Designing an antibody Fv against VNG_1110C

The target is protein VNG_1110C from Halobacterium salinarum: MGDPAAYRDSTQIVLPVGTLEDIEVDLEAEFMVSVFRPTDAEIVRIIGSPVVIKEVTEFLTRHGVHMP

The starting Fv, with VH and VL each numbered sequentially: VH: EVQLLESGGGLVQPGGSLRLSCAASGFTSDLSPESWVRQAPGKGLEWVSSIYTFDSTTYYADSVKGRFTISRDNSKNTLYLQMNSLRAEDTAVYYCARTDVIGGILWHSFGVWGQGTTVTVSS VL: QAVLTQPASLSASPGASASLTCTLRSGLSVGEYTIYWYQQKPGSPPQYLLRYHSDDIKQQGSGVPSRFSGSKDASANAGILLISGLQSEDEADYYCMIYDSDEHVFGGGTKLTVL

Predicted structure:
């Protein structure tokens, strides 16, 4: 898993770590994203291009994730 | 609403040091990265450094790597820029800025800016 | 070679439109970048205006009038800030920006004169 900051024109979804507990889909398998959970933080970062992040946001919304 | 106020600017000799502060007032979120952006007299904007407050990851422009250190004191809601080995070309107004997070999405827009603090490096 | 190039100045009449360009260097494709725009008036900090990636992926800054809009000219490899219905208060410096890898990169700025 590469350094998220190394992606050109990346953007990211930043969510509390518990927000994805009910999602049964491996986001990295289904989308061109990297999922990163910093060891000292209670957040998860989902990083990808603006196009892919839009797709992931729509997916999460359809699956009941409350986007803050 | 969030307000940012920079301080710590001044006149310093080449090779000297300064520490800039950026106090945030109003509601702030630990999801919003904070940055320093500078502007030399009569010149354009130059990004200097950013800190991602939620995981403390830091980034620096090549022109300042090894000389400047960005940090944050979350208990004081204050962003810092420690500037060492200052050069004449570091003379600028230094702004602090916060990145917008909208709907859980972190974009790279600087949506909130302070008024700036002036650093002059001159012998 | 500069990453982003903006013309140094542009003049336009009140009520007209101004089209401010932000050209990416060779090796970068404007289609792959979100272009962020800022306005700066003399003696003031910059103010975020808007970002534009595509018509489906864009955002107007809080309080920014709809007469400001973004677009791209792919043949010129450029982001575009369009200001319609120009008003005297639009006289300012305008900066474009991209995020590239771990850096924020600004253009050199365009001074817009309304006269």
């Amino acid at each position: 898993m590469g350094d998220p900051a190394a992606y050109r024109d990346s953007t990211q979804i930043v969510l509390p770590v518990g927000t994805l507990e009910d999602i049964e889909v491996d986001l990295e398998a289904e989308f061109m994203v990297s999922v990163f959970r910093p060891t000292d933080a209670e957040i998860v970062r989902i990083i990808g291009s603006p196009v892919v992040i839009k797709e992931v946001t729509e997916f999460l919304t359809r699956h009941g994730v409350h986007m803050p | 609403e969030v307000q940012l106020l920079e301080s710590g600017g001044g006149l310093v000799q080449p090779g000297g040091s300064l520490r800039l502060s950026c106090a945030a007032s109003g509601f702030t979120s630990d999801l919003s990265p904070e940055s320093w952006v500078r502007q030399a007299p009569g010149k354009g904007l130059e990004w200097v450094s950013s800190i991602y407050t939620f995981d403390s990851t830091t980034y620096y422009a090549d022109s300042v790597k090894g000389r400047f250190t960005i940090s944050r004191d979350n208990s004081k809601n204050t962003l810092y820029l420690q500037m060492n080995s200052l050069r004449a070309e570091d003379t600028a107004v230094y702004y602090c800025a916060r990145t917008d997070v909208i709907g859980g999405i972190l974009w790279h827009s600087f949506g909130v800016w302070g008024q700036g603090t002036t650093v002059t490096v001159s012998s | 070679q500069a990453v982003l190039t903006q013309p140094a100045s542009l003049s336009a009449s009140p009520g007209a439109s101004a089209s401010l360009t932000c050209t990416l260097r060779s090796g970068l494709s404007v289609g792959e970048y979100t272009i962020y725009w800022y306005q700066q008036k003399p003696g003031s900090p910059p103010q975020y205006l808007l970002r534009y990636h595509s018509d489906d992926i864009k955002q107007q800054g809080s309080g920014v009038p709809s007469r400001f809009s973004g677009s791209k000219d792919a043949s010129a490899n450029a982001g575009i800030l369009l200001i319609s219905g120009l008003q005297s208060e639009d006289e300012a410096d305008y900066y474009c920006m991209i995020y590239d890898s771990d850096e924020h990169v600004f253009g050199g700025g365009t001074k817009l004169t309304v006269l």

All structures and binding outcomes here are computed predictions, untested by experiment.

Mutant 1. Engineered into the starting design, our first incumbent, VH W107Y loosens predicted binding. Trp107 in CDR-H3 rests against target Thr11 and Pro50, whereas tyrosine only grazes Thr11. The larger indole probably bridges the two residues better, and the swap is dropped.

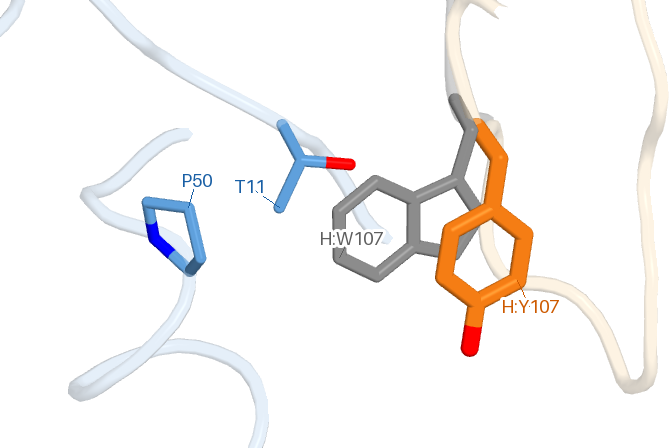
VH W107Y beside target Thr11 and Pro50, with the old side chain gray, the new one orange and target residues blue. Throughout, dashed lines are the polar contacts of just the one model drawn; a bond that most other predictions lack is treated as absent in the text.

Mutant 2. The modelled interface for VL I57T is worse than the incumbent's. Ile57 in CDR-L2 covers Pro50, Val51 and Lys54 on a target helix, while threonine merely skims Pro50 and Lys54. This patch seems to need more nonpolar surface than threonine offers.

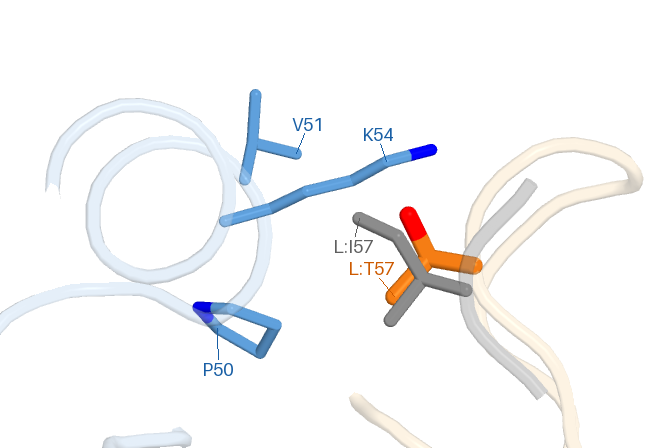
VL I57T with target Pro50, Val51 and Lys54.

Mutant 3. VH Y52R + VL H53Q + VL S101V appears to leave predicted binding about the same, so the incumbent stays. VH Arg52 puts a positive charge near target Arg45, which loses its salt bridge to VH Asp55. VL Gln53 keeps the contact with target Pro50, and VL Val101 settles against target Ala6 and Arg8. Gains and losses may cancel.

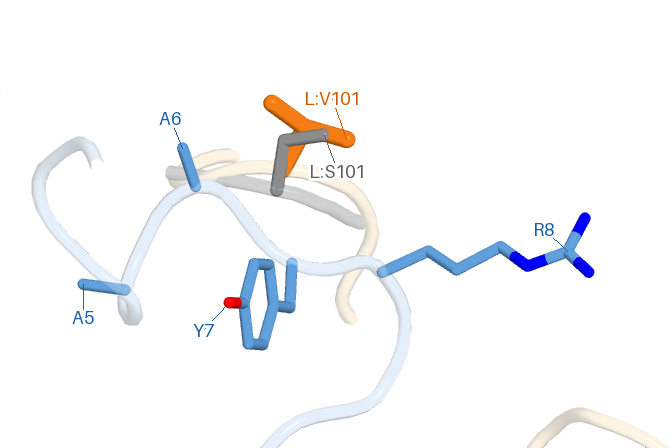
VL S101V with target Ala5, Ala6, Tyr7 and Arg8.

Mutant 4. Applied to this binder, VH G104Q + VL E32H + VL I57F is predicted to be highly detrimental. In the incumbent, VH Gly104 forms a backbone hydrogen bond with target Val14, VL Glu32 brushes target Asp9, and VL Ile57 lies on the target helix. The mutant cannot be placed reliably. Crowding is plausible, but no single swap can be blamed.

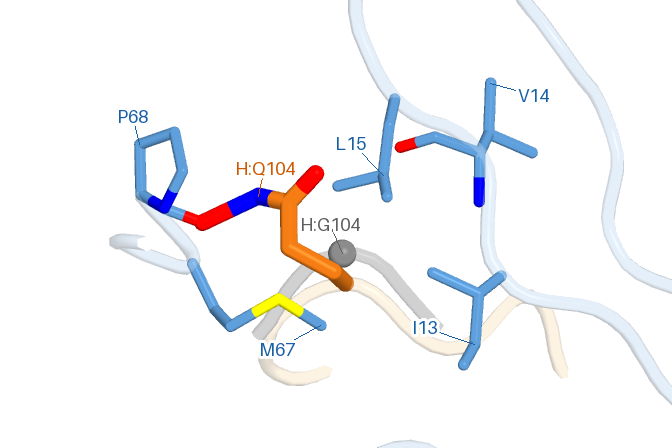
VH G104Q with target Ile13, Val14, Leu15, Met67 and Pro68.

Mutant 5. Built into the incumbent, VH H108L weakens predicted binding. His108 in CDR-H3 hydrogen-bonds to the backbone of target Ser10, which a leucine side chain cannot do. The mutant's binding geometry is too uncertain to show whether that is the cause.

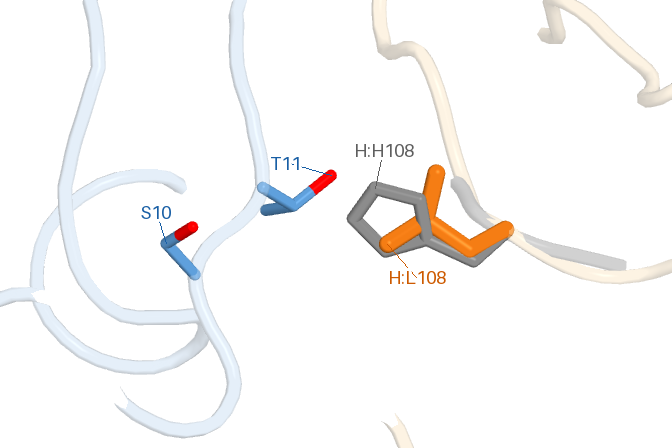
VH H108L with target Ser10 and Thr11.

Mutant 6. For VH I105S, the computed interface is poorer than the incumbent's. Ile105 in CDR-H3 meets target Ile53 in a hydrophobic contact. Serine gives that up for glancing contacts with target Gln12, Ile13 and Thr57, and is probably too short and polar for the site.

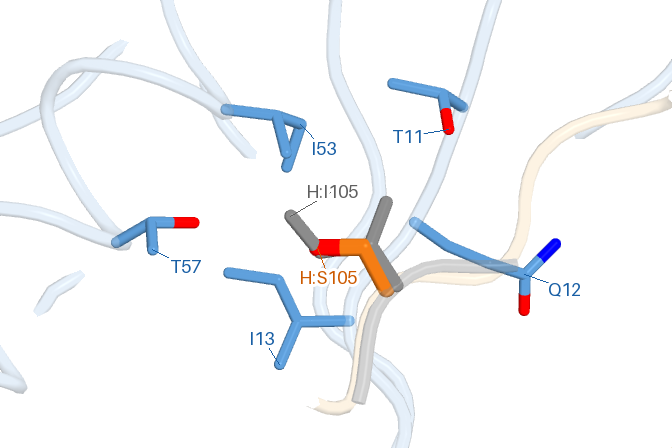
VH I105S with target Thr11, Gln12, Ile13, Ile53 and Thr57.

Mutant 7. VL T34Y appears to impair predicted binding severely. Thr34 in CDR-L1 hydrogen-bonds to target Asp9 through both backbone and side chain. No dependable complex emerges with tyrosine, whose hydroxyl sits at the far end of a bulky ring and presumably cannot reproduce this close arrangement.

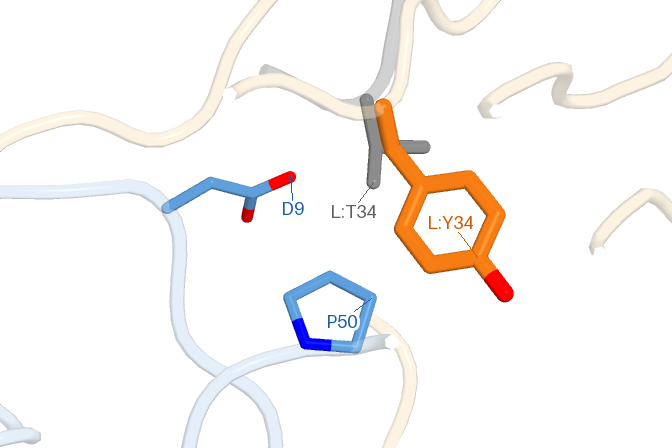
VL T34Y with target Asp9 and Pro50.

Mutant 8. In this binder, VH H108S is predicted to be neutral, and it is not kept. The hydrogen bond to target Ser10 disappears, while VH Gly103 gains a backbone bond to target Pro68. The Ser10 bond thus looks dispensable, suggesting that leucine's trouble lies in its shape or hydrophobicity.

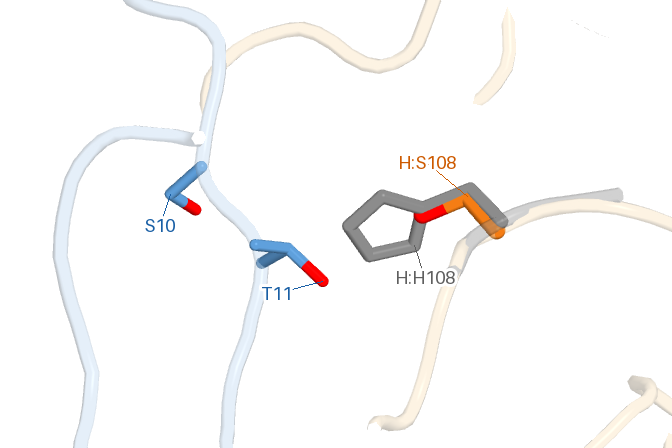
VH H108S with target Ser10 and Thr11.

Mutant 9. Introduced together, VH I102T + VH W107Y + VL H53Y preserves predicted binding without displacing the incumbent. VH position 102 has no stable target contact either way. VH Tyr107 holds target Thr11 but loses Pro50, while VL Tyr53 covers target Pro50 and adds Val51. That may offset the cost of VH W107Y seen alone, though the effect is not isolated.

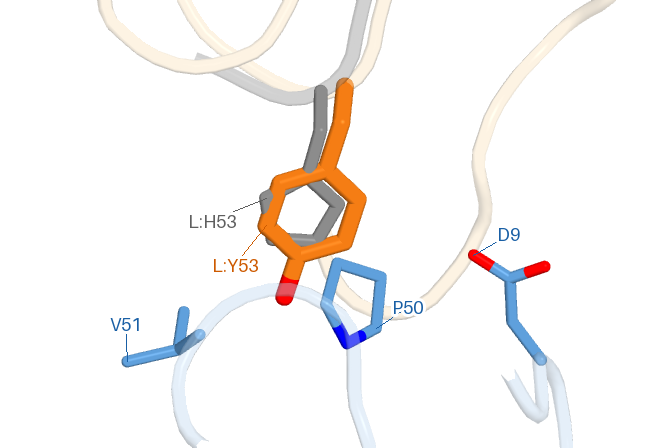
VL H53Y with target Asp9, Pro50 and Val51.

Mutant 10. The modelled interface for VL Y99W is better than the incumbent's, and the swap is carried forward. Both rings at this CDR-L3 position only brush the target loop around Asp9 and Ser10. Nearby, target Arg8 gains a backbone hydrogen bond with VL Ser101 and loses its salt bridge to VL Asp100, so the benefit may come from the loop resettling.

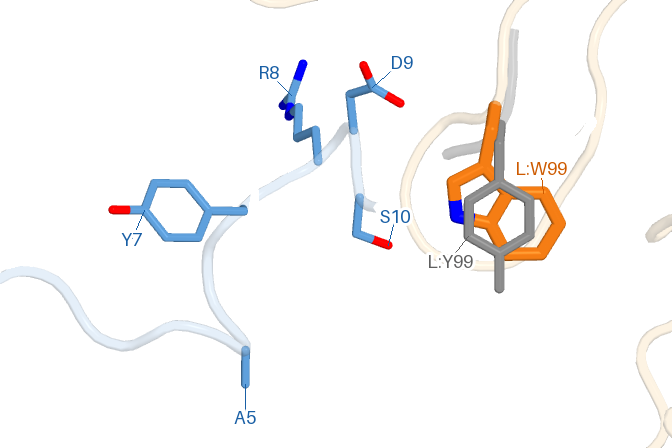
VL Y99W with target Ala5, Tyr7, Arg8, Asp9 and Ser10.

Mutant 11. VH S56G + VH S109E + VL W99Y appears to improve predicted binding, and becomes the incumbent. Neither VH position, in CDR-H2 and CDR-H3 respectively, steadily contacts the target before or after, and the restored VL Tyr99 touches it as lightly as tryptophan does. VH Val101 now meets target Val14. The effect seems indirect, and no one swap can take the credit.

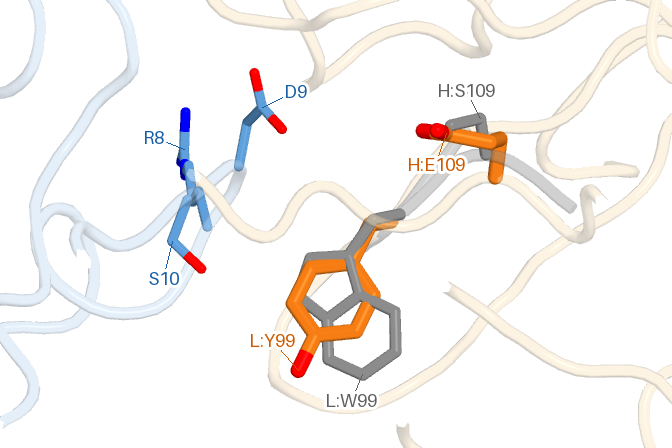
VL W99Y and VH S109E with target Arg8, Asp9 and Ser10.

Mutant 12. Applied to the new incumbent, VH I102T is predicted to be detrimental. Neither residue at this CDR-H3 position engages the target steadily, yet VH Val101 loses target Val14 and VH Leu31 loses target Ile43. A shift in the loops may be responsible.

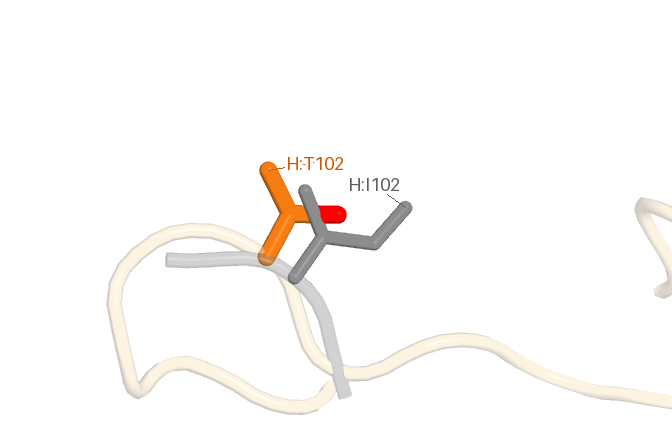
VH I102T, with no target residue close enough to draw.

Mutant 13. Engineered into the incumbent, VH L106N greatly loosens predicted binding. Asparagine keeps this CDR-H3 position's backbone bonds to target Thr11 and Gln12, and even adds a side-chain bond to Gln12. Packing is lost elsewhere, including VH Val101 against target Val14, but the contacts hardly explain so large a drop. One possibility is that stripping water from the amide costs more than its new bond repays.

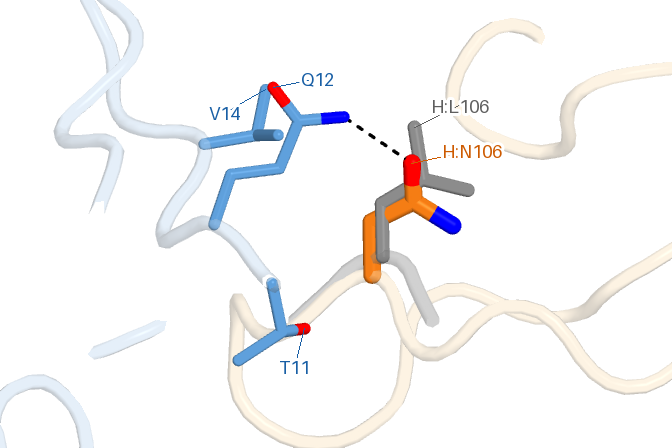
VH L106N with target Thr11, Gln12 and Val14.

Mutant 14. With VH P33E, the computed interface is better than the incumbent's, and this mutant takes over. Neither residue at this CDR-H1 position holds a target contact. However, VH Tyr52 now hydrogen-bonds to and leans on target Gln12, and VH Phe54 reaches target Val14, although VH His108 loses its bond to target Ser10. Replacing the rigid proline may let neighbouring CDR-H2 sit more snugly.

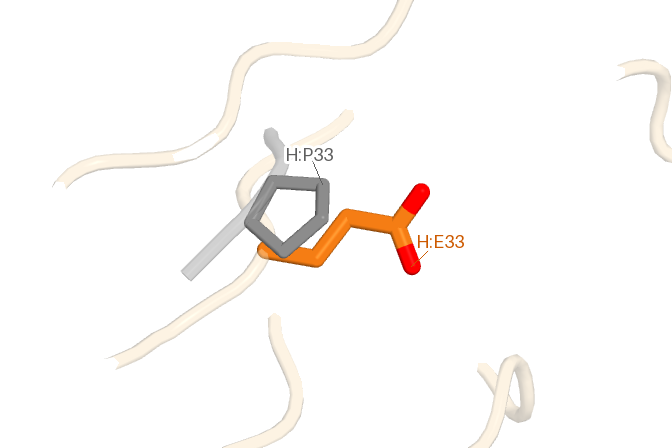
VH P33E, with no target residue near enough to show.

Mutant 15. VH I102T, now alongside VH Glu33, appears to have little effect on predicted binding and is not kept. Both side chains just graze target Pro68. VH Leu31 gains target Val14, while VH Tyr52 loses its packing against target Gln12. Compare mutant 12: a swap's cost can depend on the surrounding sequence.

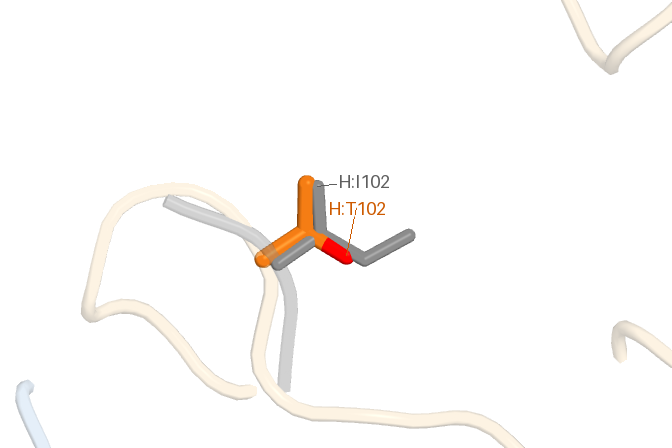
VH I102T, with no target residue within drawing range.

Mutant 16. In this binder, VH H108F + VL Y99F + VL S101N is predicted to harm binding. Both phenylalanines touch the target as lightly as their predecessors. VL Ser101 lies against target Tyr7 and hydrogen-bonds to its backbone, whereas asparagine rests on target Ala6 instead. A nonpolar VH residue 108 recalls mutant 5, but any of the swaps could contribute.

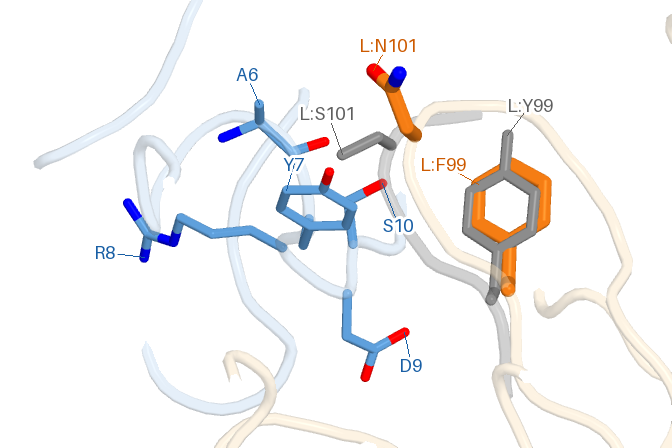
VL S101N and VL Y99F with target Ala6 through Ser10.

Mutant 17. Placed in the incumbent, VH G103N preserves predicted binding and is not adopted. The hydrogen bond from this CDR-H3 position to target Pro68 survives. It uses only backbone atoms, which probably explains why the added side chain is tolerated.

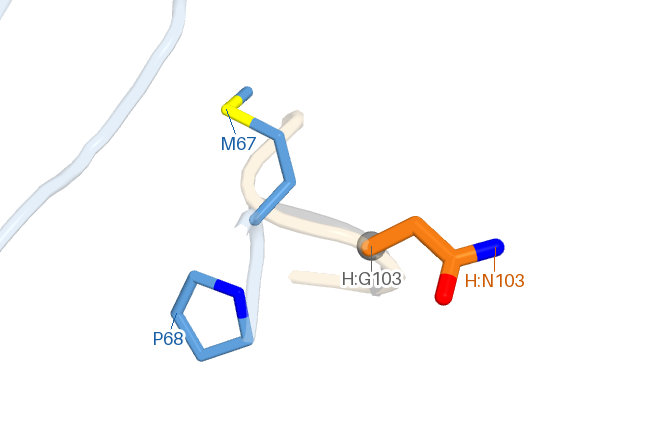
VH G103N with target Met67 and Pro68.

Mutant 18. The modelled interface for VH I102T + VH H108R + VL S101N is about equal to that of the incumbent, which stays. VH Thr102 still grazes target Pro68, VH Arg108 adds hydrogen bonds to target Ser10, and VL Asn101 trades target Tyr7 for Arg8. VH Tyr52 loses its packing on target Gln12, perhaps offsetting the new bonds.

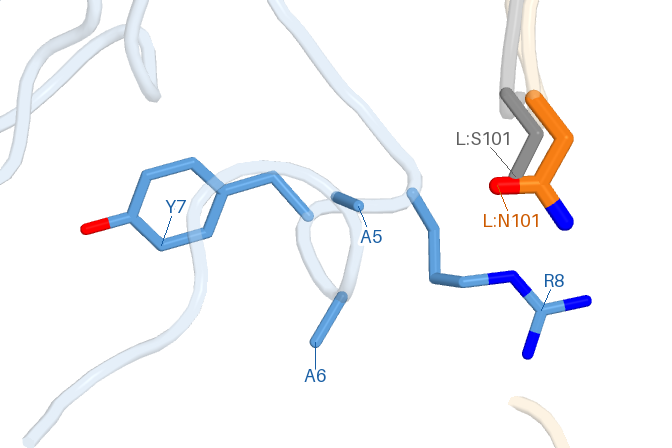
VL S101N with target Ala5, Ala6, Tyr7 and Arg8.

The best design is mutant 14, carrying VH P33E + VH S56G + VH S109E with the original VL. It is predicted to bind far better than the start, through a confidently modelled interface.

Its sequence: VH: EVQLLESGGGLVQPGGSLRLSCAASGFTSDLSEESWVRQAPGKGLEWVSSIYTFDGTTYYADSVKGRFTISRDNSKNTLYLQMNSLRAEDTAVYYCARTDVIGGILWHEFGVWGQGTTVTVSS VL: QAVLTQPASLSASPGASASLTCTLRSGLSVGEYTIYWYQQKPGSPPQYLLRYHSDDIKQQGSGVPSRFSGSKDASANAGILLISGLQSEDEADYYCMIYDSDEHVFGGGTKLTVL

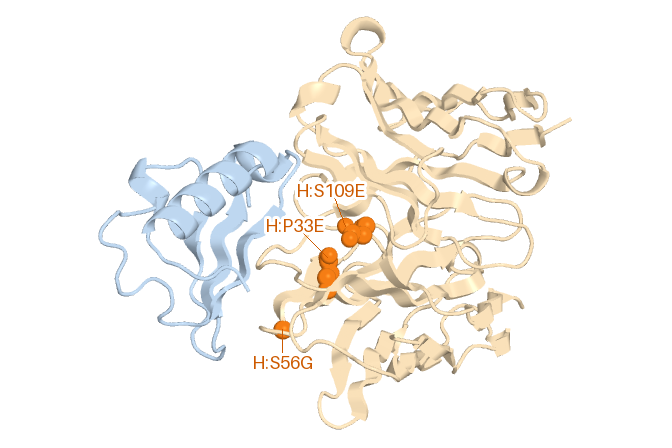
The final complex, with the target pale blue, the binder pale orange and side chains that differ from the start as orange spheres.

The predictions favor a binder whose CDR-H3 backbone, at VH Gly104 and Leu106, pairs with the target strand from Thr11 to Val14. Around it they favor substantial nonpolar side chains: VH Ile105 on target Ile53, VH Leu106 on target Gln12, VH Trp107 across target Thr11 and Pro50, and VL Ile57 on the target helix. Smaller or more polar replacements, tried singly, lower predicted binding at all four positions.

The favored design also keeps the compact VL Thr34 bonded to target Asp9, aromatic VH Tyr52 and Phe54 over the target strands, and acidic VH Asp55 opposite target Arg45. VH position 108 seems to accept polar residues of several sizes. The predictions argue against a bulky ring at VL 34, a nonpolar residue at VH 108 and, less certainly, added bulk at VH 104. They favor leaving the core contacts intact and tuning the loop positions behind them, where all the retained swaps lie.